# Antibody Fv design against a RelE/ParE family toxin

The target is a type II toxin-antitoxin system RelE/ParE family toxin from the Chryseobacterium group.

Target sequence: MFQIEWSVTASKQRAIALEFWIEHNKSQTYSKKIFKESLRFEKLLVKNPFLGQITDFYEVRRVLILKNFSMYYKILNNLILIVAFRDNRRNPNNLEIDK

Starting Fv, numbered sequentially along its heavy (H:) and light (L:) chains: VH: EVQLQQSGPDLVKPGASVKISCKTSGYISIETALHWVKQSHGKSLEWIGGIVLGIDYTSYNQKFKDKATMTVDKSSSTGYMELRSLTSEDSAVYYCTRVDGIFGRSVYFAYWGQGTLVTVSS VL: DIQMTQTTSSLSASLGDRVTITCSASQGIGKNLNWYQQKPDGTVKLLIYYTSNLQSGVPSRFSGSGSGTDYSLTISNLEPEDIATYYCQQSTIYTSTFGGGTKLEIK

Predicted starting complex, target first:
Amino acid sequence: MFQIEWSVTASKQRAIALEFWIEHNKSQTYSKKIFKESLRFEKLLVKNPFLGQITDFYEVRRVLILKNFSMYYKILNNLILIVAFRDNRRNPNNLEIDK
Amino acid sequence: EVQLQQSGPDLVKPGASVKISCKTSGYISIETALHWVKQSHGKSLEWIGGIVLGIDYTSYNQKFKDKATMTVDKSSSTGYMELRSLTSEDSAVYYCTRVDGIFGRSVYFAYWGQGTLVTVSS
Amino acid sequence: DIQMTQTTSSLSASLGDRVTITCSASQGIGKNLNWYQQKPDGTVKLLIYYTSNLQSGVPSRFSGSGSGTDYSLTISNLEPEDIATYYCQQSTIYTSTFGGGTKLEIK
Repeated sequence: MFQIEWSVTASKQRAIALEFWIEHNKSQTYSKKIFKESLRFEKLLVKNPFLGQITDFYEVRRVLILKNFSMYYKILNNLILIVAFRDNRRNPNNLEIDK
Repeated sequence: EVQLQQSGPDLVKPGASVKISCKTSGYISIETALHWVKQSHGKSLEWIGGIVLGIDYTSYNQKFKDKATMTVDKSSSTGYMELRSLTSEDSAVYYCTRVDGIFGRSVYFAYWGQGTLVTVSS
Repeated sequence: DIQMTQTTSSLSASLGDRVTITCSASQGIGKNLNWYQQKPDGTVKLLIYYTSNLQSGVPSRFSGSGSGTDYSLTISNLEPEDIATYYCQQSTIYTSTFGGGTKLEIK
């Protein structure tokens, strides 16, 4: 029923996080886990769009990925739009969300 | 200018395996993926699966999960697809395709290889 | 699984004609619908992505439209090089499904 889309901003934020942890760890293992968990949450959100916690941003909810990453989304009719993806340890105050 | 160069045609016997290569050029990012598409003679295009180059994440069409295995060699920017337990139904042209921005809003196969003909005969 | 249907498998048209090729999905796909052209020699190229975005280098006589389950590709002024088979596709990071194709011939 619901469709998942990633905004350009959120897609780039996830890619940057994956690239950072590959370089930092000299291994793809953690980044593969982050990626797989983000996909698992897409499926959970399709089943339960209201799963995420309400945030201070108007009509934006978030879910936690592996304790340390936040996936932010909006619900627009039958669309779940992922609007941001944040590494909570590295960018706690620099959240950019597409409107 | 992204280019995809596939290995040459293969003539193989039933029951054997074949491994097809696809070398890609240009800038490769974490968002770059290679996909494989089958086309039997006179038939439509059929998606086999895809592999994200930077993290080896794979997704298979359920129909092909027991037939095909995709791998990547990051150092040579080359993807591989092995087809096993070949039968005459596996005779087809196999295309490699490339996606840049696999994590983006829409996923589309912007670049296509020339195709690799696989012929299974006794 | 999402099924993509192109009910017209073969089409004949005259040069200069306006041609419309249709494609339907078994469920809504949120405009995530692409169109490909396969020439008789087997060469495949992307024409349209995300319903209506024209790929770089594709002539402006090609256009796409649609929403929900129903999509179309239109060629506004048929030219000889448009002899090809046209495939629609829905595609995500998880899965991809092609339609059965529509072979376009010029009479």

All structures and outcomes here are computed predictions, not assay results.

## Trial 1

Consider L:I29E in CDR-L1: relative to the starting design, predicted affinity is lowered. L:I29 only grazes target Q3 (target residues carry no prefix), and the variant cannot be placed reliably. The isoleucine may support its own loop in a way that a charged side chain cannot.

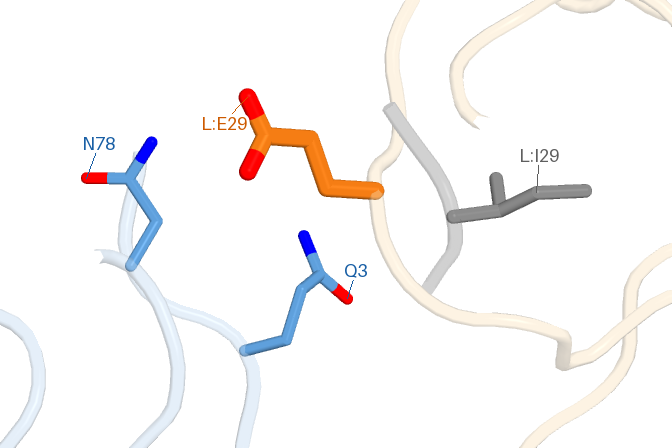
L:I29E is overlaid on the earlier pose near Q3 and N78, with the old side chain gray, the new one orange and target residues blue. These views use one predicted model apiece and draw its polar contacts as dashes; the description keeps to bonds found in a majority of the models.

## Trial 2

For H:F103V, H:G104S, H:A110S and L:Y94D, the model expects binding to hold. In CDR-H3, H:F103 rests against helical R14, A15, L18 and F35 and hydrogen-bonds to S11 through its backbone, whereas valine and the neighboring serine merely brush W6. H:110 stays clear of the target.

In CDR-L3, L:D94 trades tyrosine's packing and hydrogen bonds around L39, E42 and K43 for a salt bridge with K43, while H:E31 gains one with R14. Charge pairing may offset the lost packing, but the mutations are not kept.

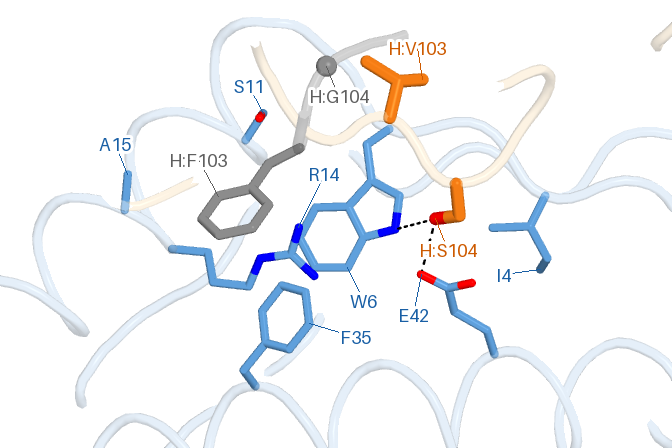
H:F103V and H:G104S are shown with W6, S11, R14, A15 and F35.

## Trial 3

Given H:Y57F, H:F103L, L:I29S and L:I93E, the model would expect diminished binding. H:Y57 in CDR-H2, H:F103 and L:I93 in CDR-L3 all lie against F35, and the variant's placement is uncertain. A carboxylate at L:93 plausibly suits F35 and L39 poorly, though another polar residue at L:29, or either heavy-chain mutation, could also contribute.

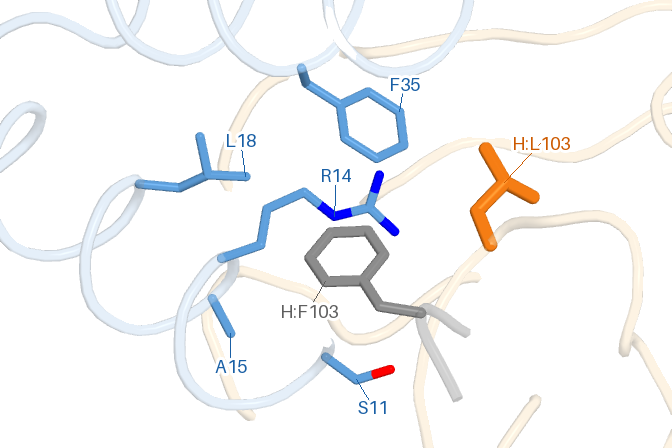
H:F103L is overlaid on the earlier pose beside S11, R14, A15, L18 and F35.

## Trial 4

H:D56H with L:I29L yields a better predicted binder, now the best design so far. In CDR-H2, aspartate's hydrogen bond to Q28 gives way to histidine packing, while L:L29 remains hydrophobic and makes no lasting contact. The H:K74 bond to Q28, the L:Y50 bond to E5 and the H:F103 contact with A15 all disappear, so the contacts do not explain the gain.

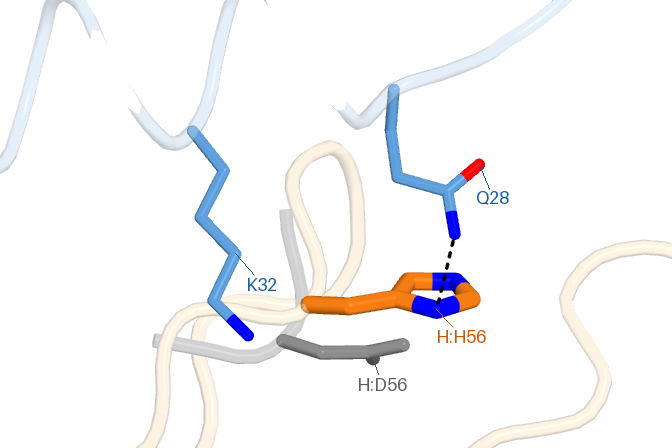
H:D56H is shown with Q28 and K32.

## Trial 5

Consider L:Y94D alone: relative to the best design so far, modelled affinity is neither raised nor lowered. Tyrosine's contact with F35 and L39 is exchanged for a salt bridge with K43, and L:I93 settles against L39. The two arrangements appear roughly equivalent here, and tyrosine stays.

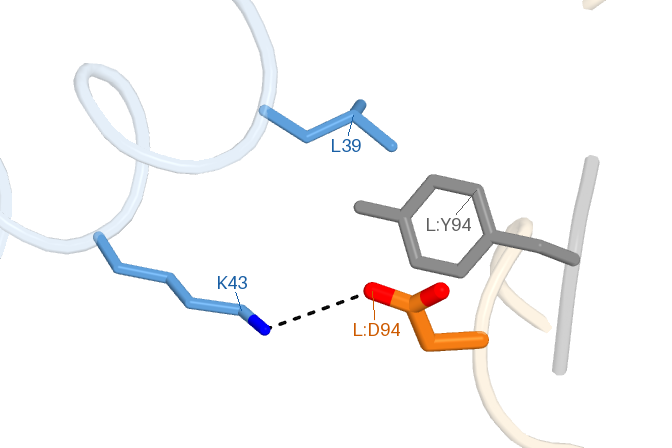
L:Y94D is shown near L39 and K43, with the old binder overlaid on the new pose.

## Trial 6

For H:I30E, H:G54L, H:F103L and L:Y94I, the model expects binding to fall sharply. No dependable complex emerges. H:I30 in CDR-H1 had covered A15, L18, E19 and I22, where glutamate would bring charge to a largely nonpolar surface beside another acid. Leucine may also crowd H:54, a CDR-H2 glycine near I22 and Q28. Neither effect can be separated from the changes at H:103 and L:94, both of which had contacted F35.

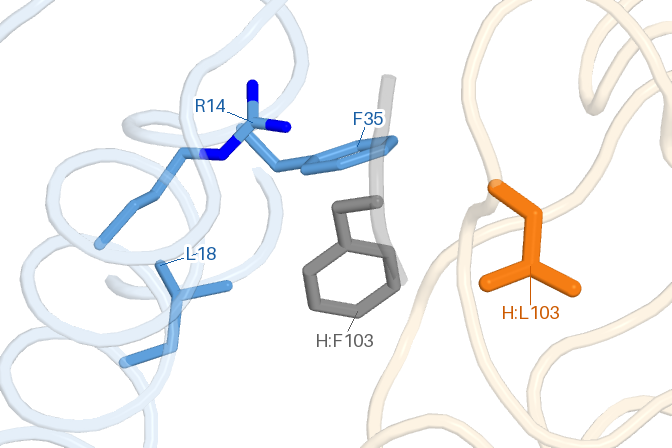
H:F103L is overlaid on the earlier pose beside R14, L18 and F35.

## Trial 7

Given H:I55P and H:I102Y, the model would expect greatly diminished binding. H:I55 in CDR-H2 fits against helical S31, K32 and F35, while H:I102 in CDR-H3 skims S11. The variant has no trustworthy placement. Proline could distort its loop and remove packing, or tyrosine could be too bulky.

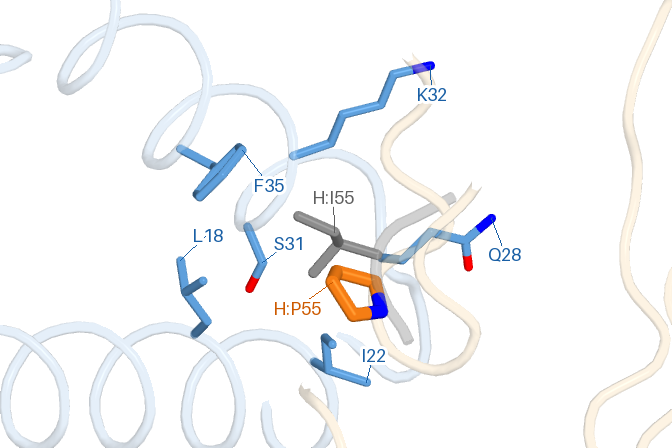
H:I55P is overlaid on the earlier pose near S31, K32 and F35.

## Trial 8

H:G54F with H:H56G gives a much worse predicted binder. Both positions lie by Q28, the glycine touching it lightly and the histidine more fully, and the model cannot settle the new complex. As with leucine earlier, a large side chain at H:54 may not fit, though this trial does not isolate it.

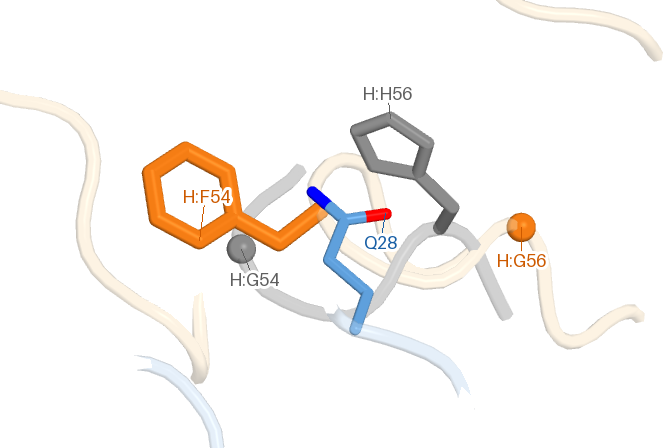
H:G54F and H:H56G are shown with Q28.

## Trial 9

Consider H:I55Y with H:G104L: predicted affinity is greatly lowered. Tyrosine replaces the compact side chain against S31, K32 and F35, and leucine replaces a CDR-H3 glycine close to W6 and R14. Added bulk at either site could obstruct the approach, but the pose is too uncertain to tell.

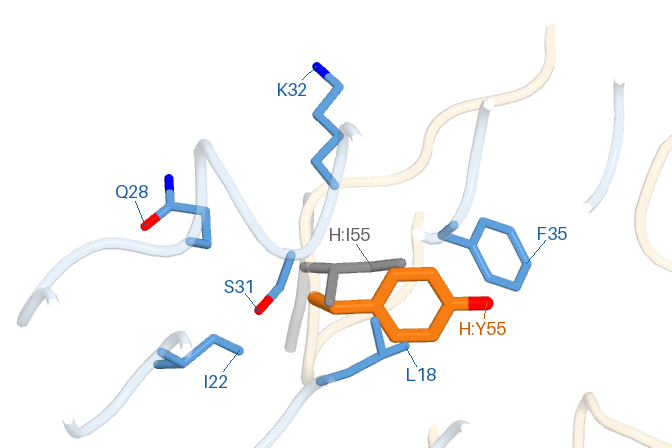
H:I55Y is overlaid on the earlier pose near S31, K32 and F35.

## Trial 10

For H:I30L, H:G54S, H:F103L and L:Y94Q, the model expects binding to fall. H:L30 keeps A15 and E19 but loses L18 and I22, and H:S54 remains at the fringe of I22 and Q28. H:L103 leaves R14, L18 and F35 for a glancing contact with W6. L:Q94 retains L39, which L:I93 now joins, but releases F35. Thinner coverage of the hydrophobic helix faces is a likely cause.

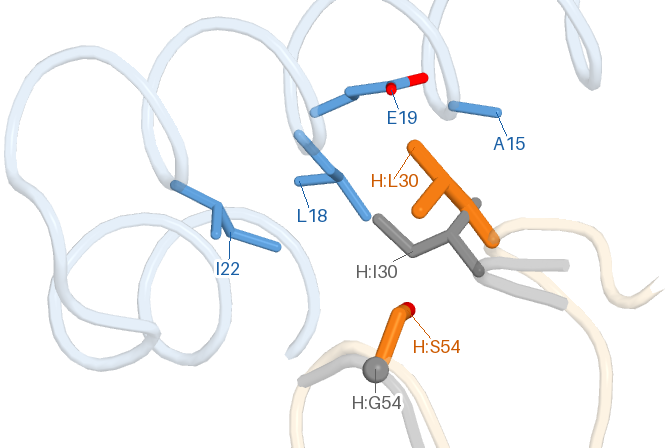
H:I30L and H:G54S are shown with A15, L18, E19 and I22.

## Trial 11

Given H:E31Q, H:H56G, H:F103N and L:L29V, the model would expect improved binding, and all are carried forward. In CDR-H1, H:E31 had only skirted S11 and A15. Glutamine, whose amide both donates and accepts hydrogen bonds, now bonds to S11 and R14 and lies against A15 and L18.

H:N103 withdraws from R14, L18 and F35 to graze W6 and S11, possibly making room for it. H:G56 gives up most contact with Q28, and L:V29 brushes Q3. Meanwhile H:V52 reaches F35, H:Y57 reaches K32 and L:N32 bonds to Q3. No single mutation can be credited, but glycine at H:56 is evidently tolerated, pointing suspicion in trial 8 toward H:G54F.

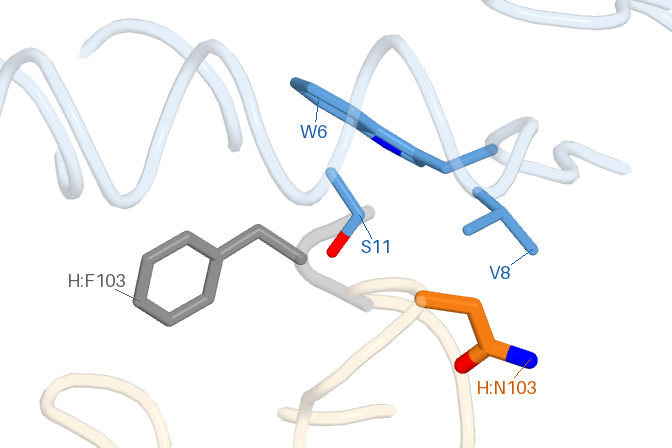
H:F103N is shown near W6, V8 and S11, with the old binder overlaid on the new pose.

## Trial 12

H:N103R makes a worse predicted binder. Arginine leans on W6, which asparagine had scarcely reached, so the extra contact does not explain the decline. Its positive charge may be costly to accommodate here.

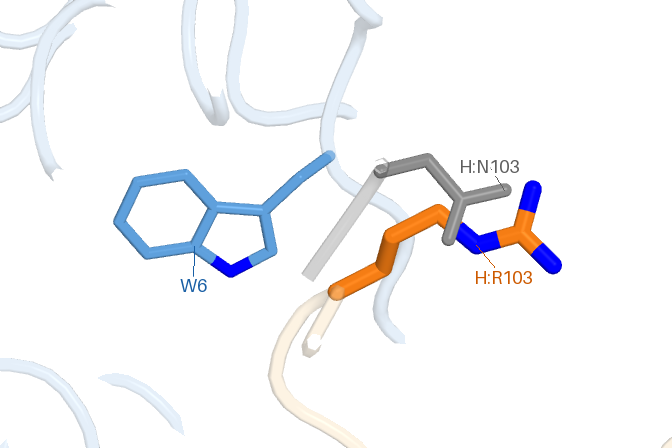
H:N103R is shown beside W6, with the old binder overlaid on the new pose.

## Trial 13

Consider L:K31R with L:Y94D: relative to the best design so far, computed affinity is raised, and both are kept. In CDR-L1, lysine had no persistent contact, whereas arginine forms a salt bridge with E5 on the target's strand. L:D94 again replaces tyrosine's packing with a salt bridge to K43, and the L:N32 bond to Q3 is lost. Since L:Y94D alone was neutral, arginine may supply the gain, although the background has changed since that test.

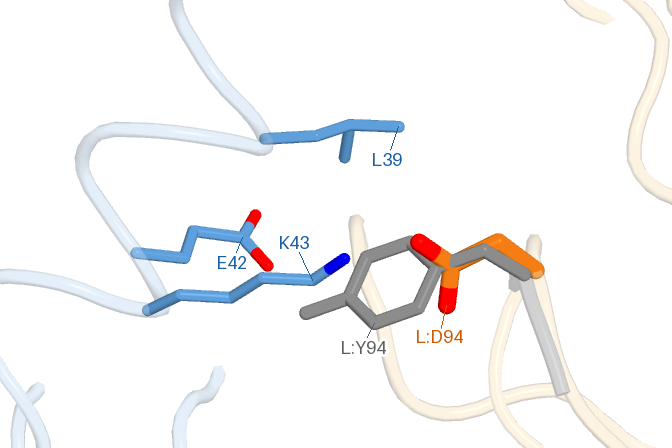
L:Y94D is shown with L39, E42 and K43.

## Trial 14

For H:I55D and H:I102L, the model expects binding to fall steeply. The binder adopts a different pose: H:55 leaves K32 and F35 to pair with R62 and lie against L64, and H:102 loses its backbone hydrogen bond to S11. Aspartate is probably a poor partner for the F35 ring, and the new salt bridge does not appear to compensate.

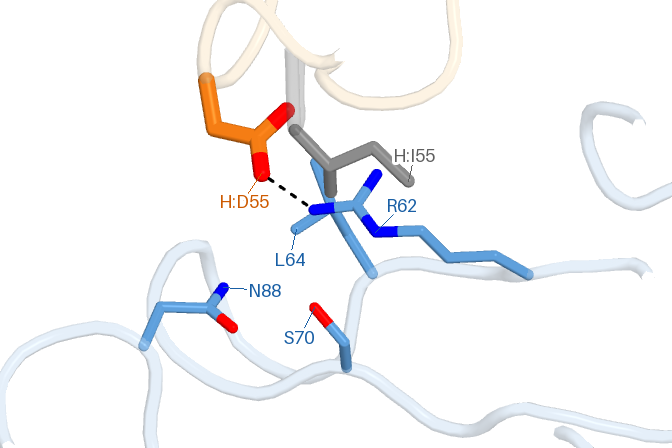
H:I55D is shown near R62, L64, S70 and N88, with the old binder overlaid on the new pose.

## Trial 15

Given H:L53I and H:Y57L, both in CDR-H2, the model would expect severely diminished binding. H:L53 is marginal to Q28, but H:Y57 spans K32, F35, K36 and L39. The variant has no reliable position on the target. Losing tyrosine's broad ring and hydroxyl seems the likelier cause, though branching at H:53 could also disturb the loop.

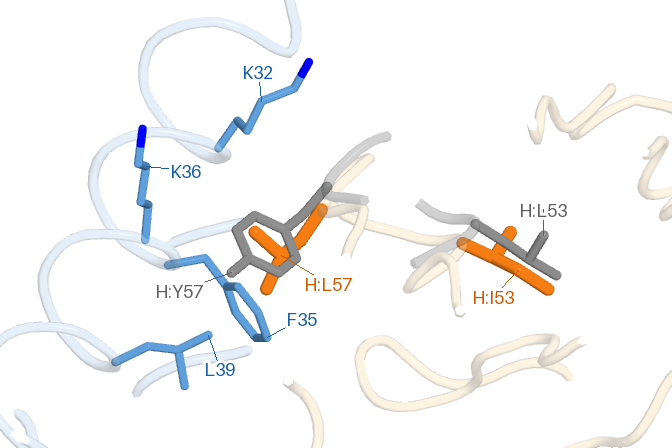
H:Y57L and H:L53I are overlaid on the earlier pose beside K32, F35, K36 and L39.

## Trial 16

H:Q31E with H:R105V produces a worse predicted binder. Glutamate pairs with R14 and contacts L18 and F35, but forfeits glutamine's hydrogen bonds to S11. In CDR-H3, valine keeps contact with E42 and bonds to it through the backbone, yet loses arginine's salt bridge there and its reach to I4. These losses apparently outweigh the gains, which include a backbone bond from L:V29 to Q3.

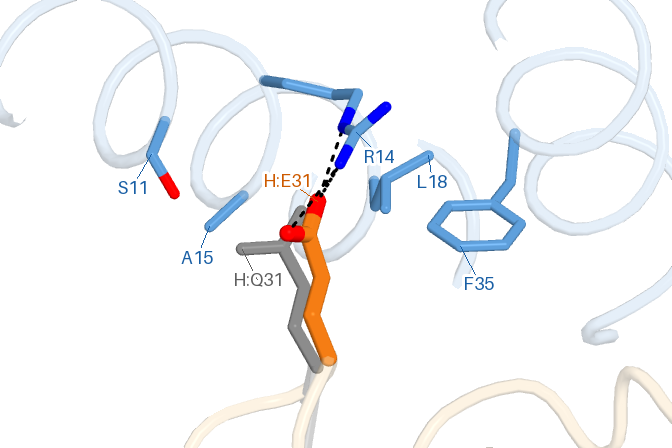
H:Q31E is shown with S11, R14, A15, L18 and F35.

## Trial 17

Consider H:L53E: modelled affinity is raised, giving a new best design so far. Like leucine, glutamate makes only faint contact with Q28. Elsewhere, H:Y27 in CDR-H1 gains a hydrogen bond to E19 and H:R105 leaves I4. The benefit seems indirect, perhaps from a polar residue suiting a partly exposed position.

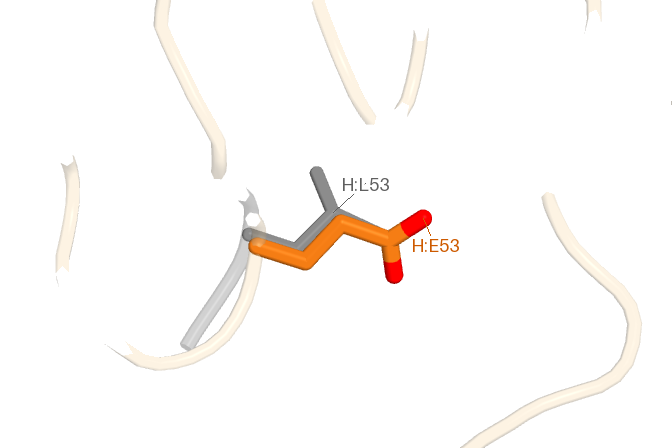
H:L53E is shown with no target residue close enough to be drawn.

## Trial 18

For H:I30Y, H:G101R, H:R105F and L:R31D, the model expects binding to fall. H:F105 moves from arginine's place on W6 to spread across I4, L39, E42, K43 and V46. H:R101 in CDR-H3 stays peripheral, and H:N103 bonds to the W6 backbone.

However, H:Y30 loses L18, and L:D31 swaps the E5 salt bridge for a hydrogen bond to Q3. The H:Y27 bond to E19 and the H:Q31 bonds to S11 also vanish. The broader packing seemingly cannot repay these losses.

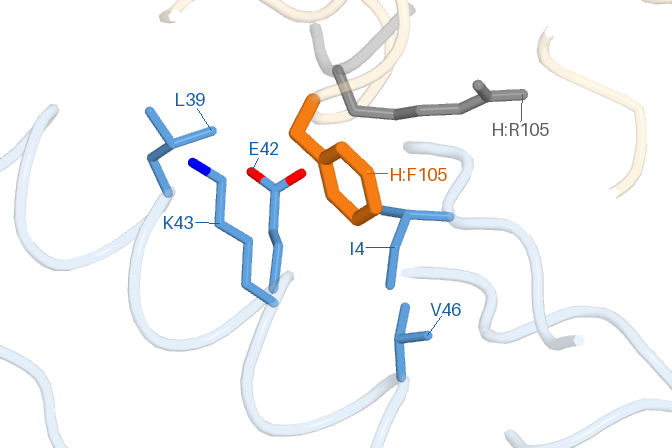
H:R105F is shown near I4, L39, E42, K43 and V46, with the old binder overlaid on the new pose.

## The final design

The best design overall comes from trial 17 and carries H:E31Q, H:L53E, H:D56G, H:F103N, L:I29V, L:K31R and L:Y94D. It is predicted to bind far better than the starting design, and its interface is modelled with confidence.

Final sequence: VH: EVQLQQSGPDLVKPGASVKISCKTSGYISIQTALHWVKQSHGKSLEWIGGIVEGIGYTSYNQKFKDKATMTVDKSSSTGYMELRSLTSEDSAVYYCTRVDGINGRSVYFAYWGQGTLVTVSS VL: DIQMTQTTSSLSASLGDRVTITCSASQGVGRNLNWYQQKPDGTVKLLIYYTSNLQSGVPSRFSGSGSGTDYSLTISNLEPEDIATYYCQQSTIDTSTFGGGTKLEIK

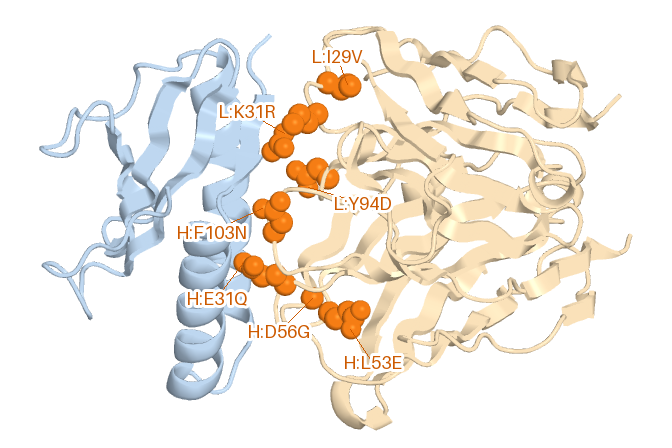
The whole final complex shows the target in pale blue, the binder in pale orange and side chains that differ from the start as orange spheres.

## What the predictions favor

The predictions favor hydrophobic coverage of the target's helices. H:I30 covers A15, L18, E19 and I22, while H:V52, H:I55, H:Y57 and L:I93 gather around F35, with the last two extending to L39. Isoleucine at H:30, H:55 and L:93 and tyrosine at H:57 appear worth preserving: every variant replacing one fared worse, although always with other mutations present.

Around this core, the model prefers matched polar partners: glutamine at H:31 for S11 and R14, arginine at L:31 for E5, and H:Y27 for E19. Aspartate at L:94 suits K43, but was neutral alone. Backbone hydrogen bonds from H:G54 to Q28, H:I102 to S11, H:G104 to S11 and R14, and L:G28 to Q3 complete the polar contacts, and H:R105 rests on W6.

Away from the main contacts, the predictions favor glutamate at H:53 and an aliphatic residue at L:29, and accept asparagine at H:103. They argue against arginine at H:103 and, less directly, against acids facing the hydrophobic core or bulk at H:54 and H:104. An added contact or salt bridge does not by itself ensure better predicted binding.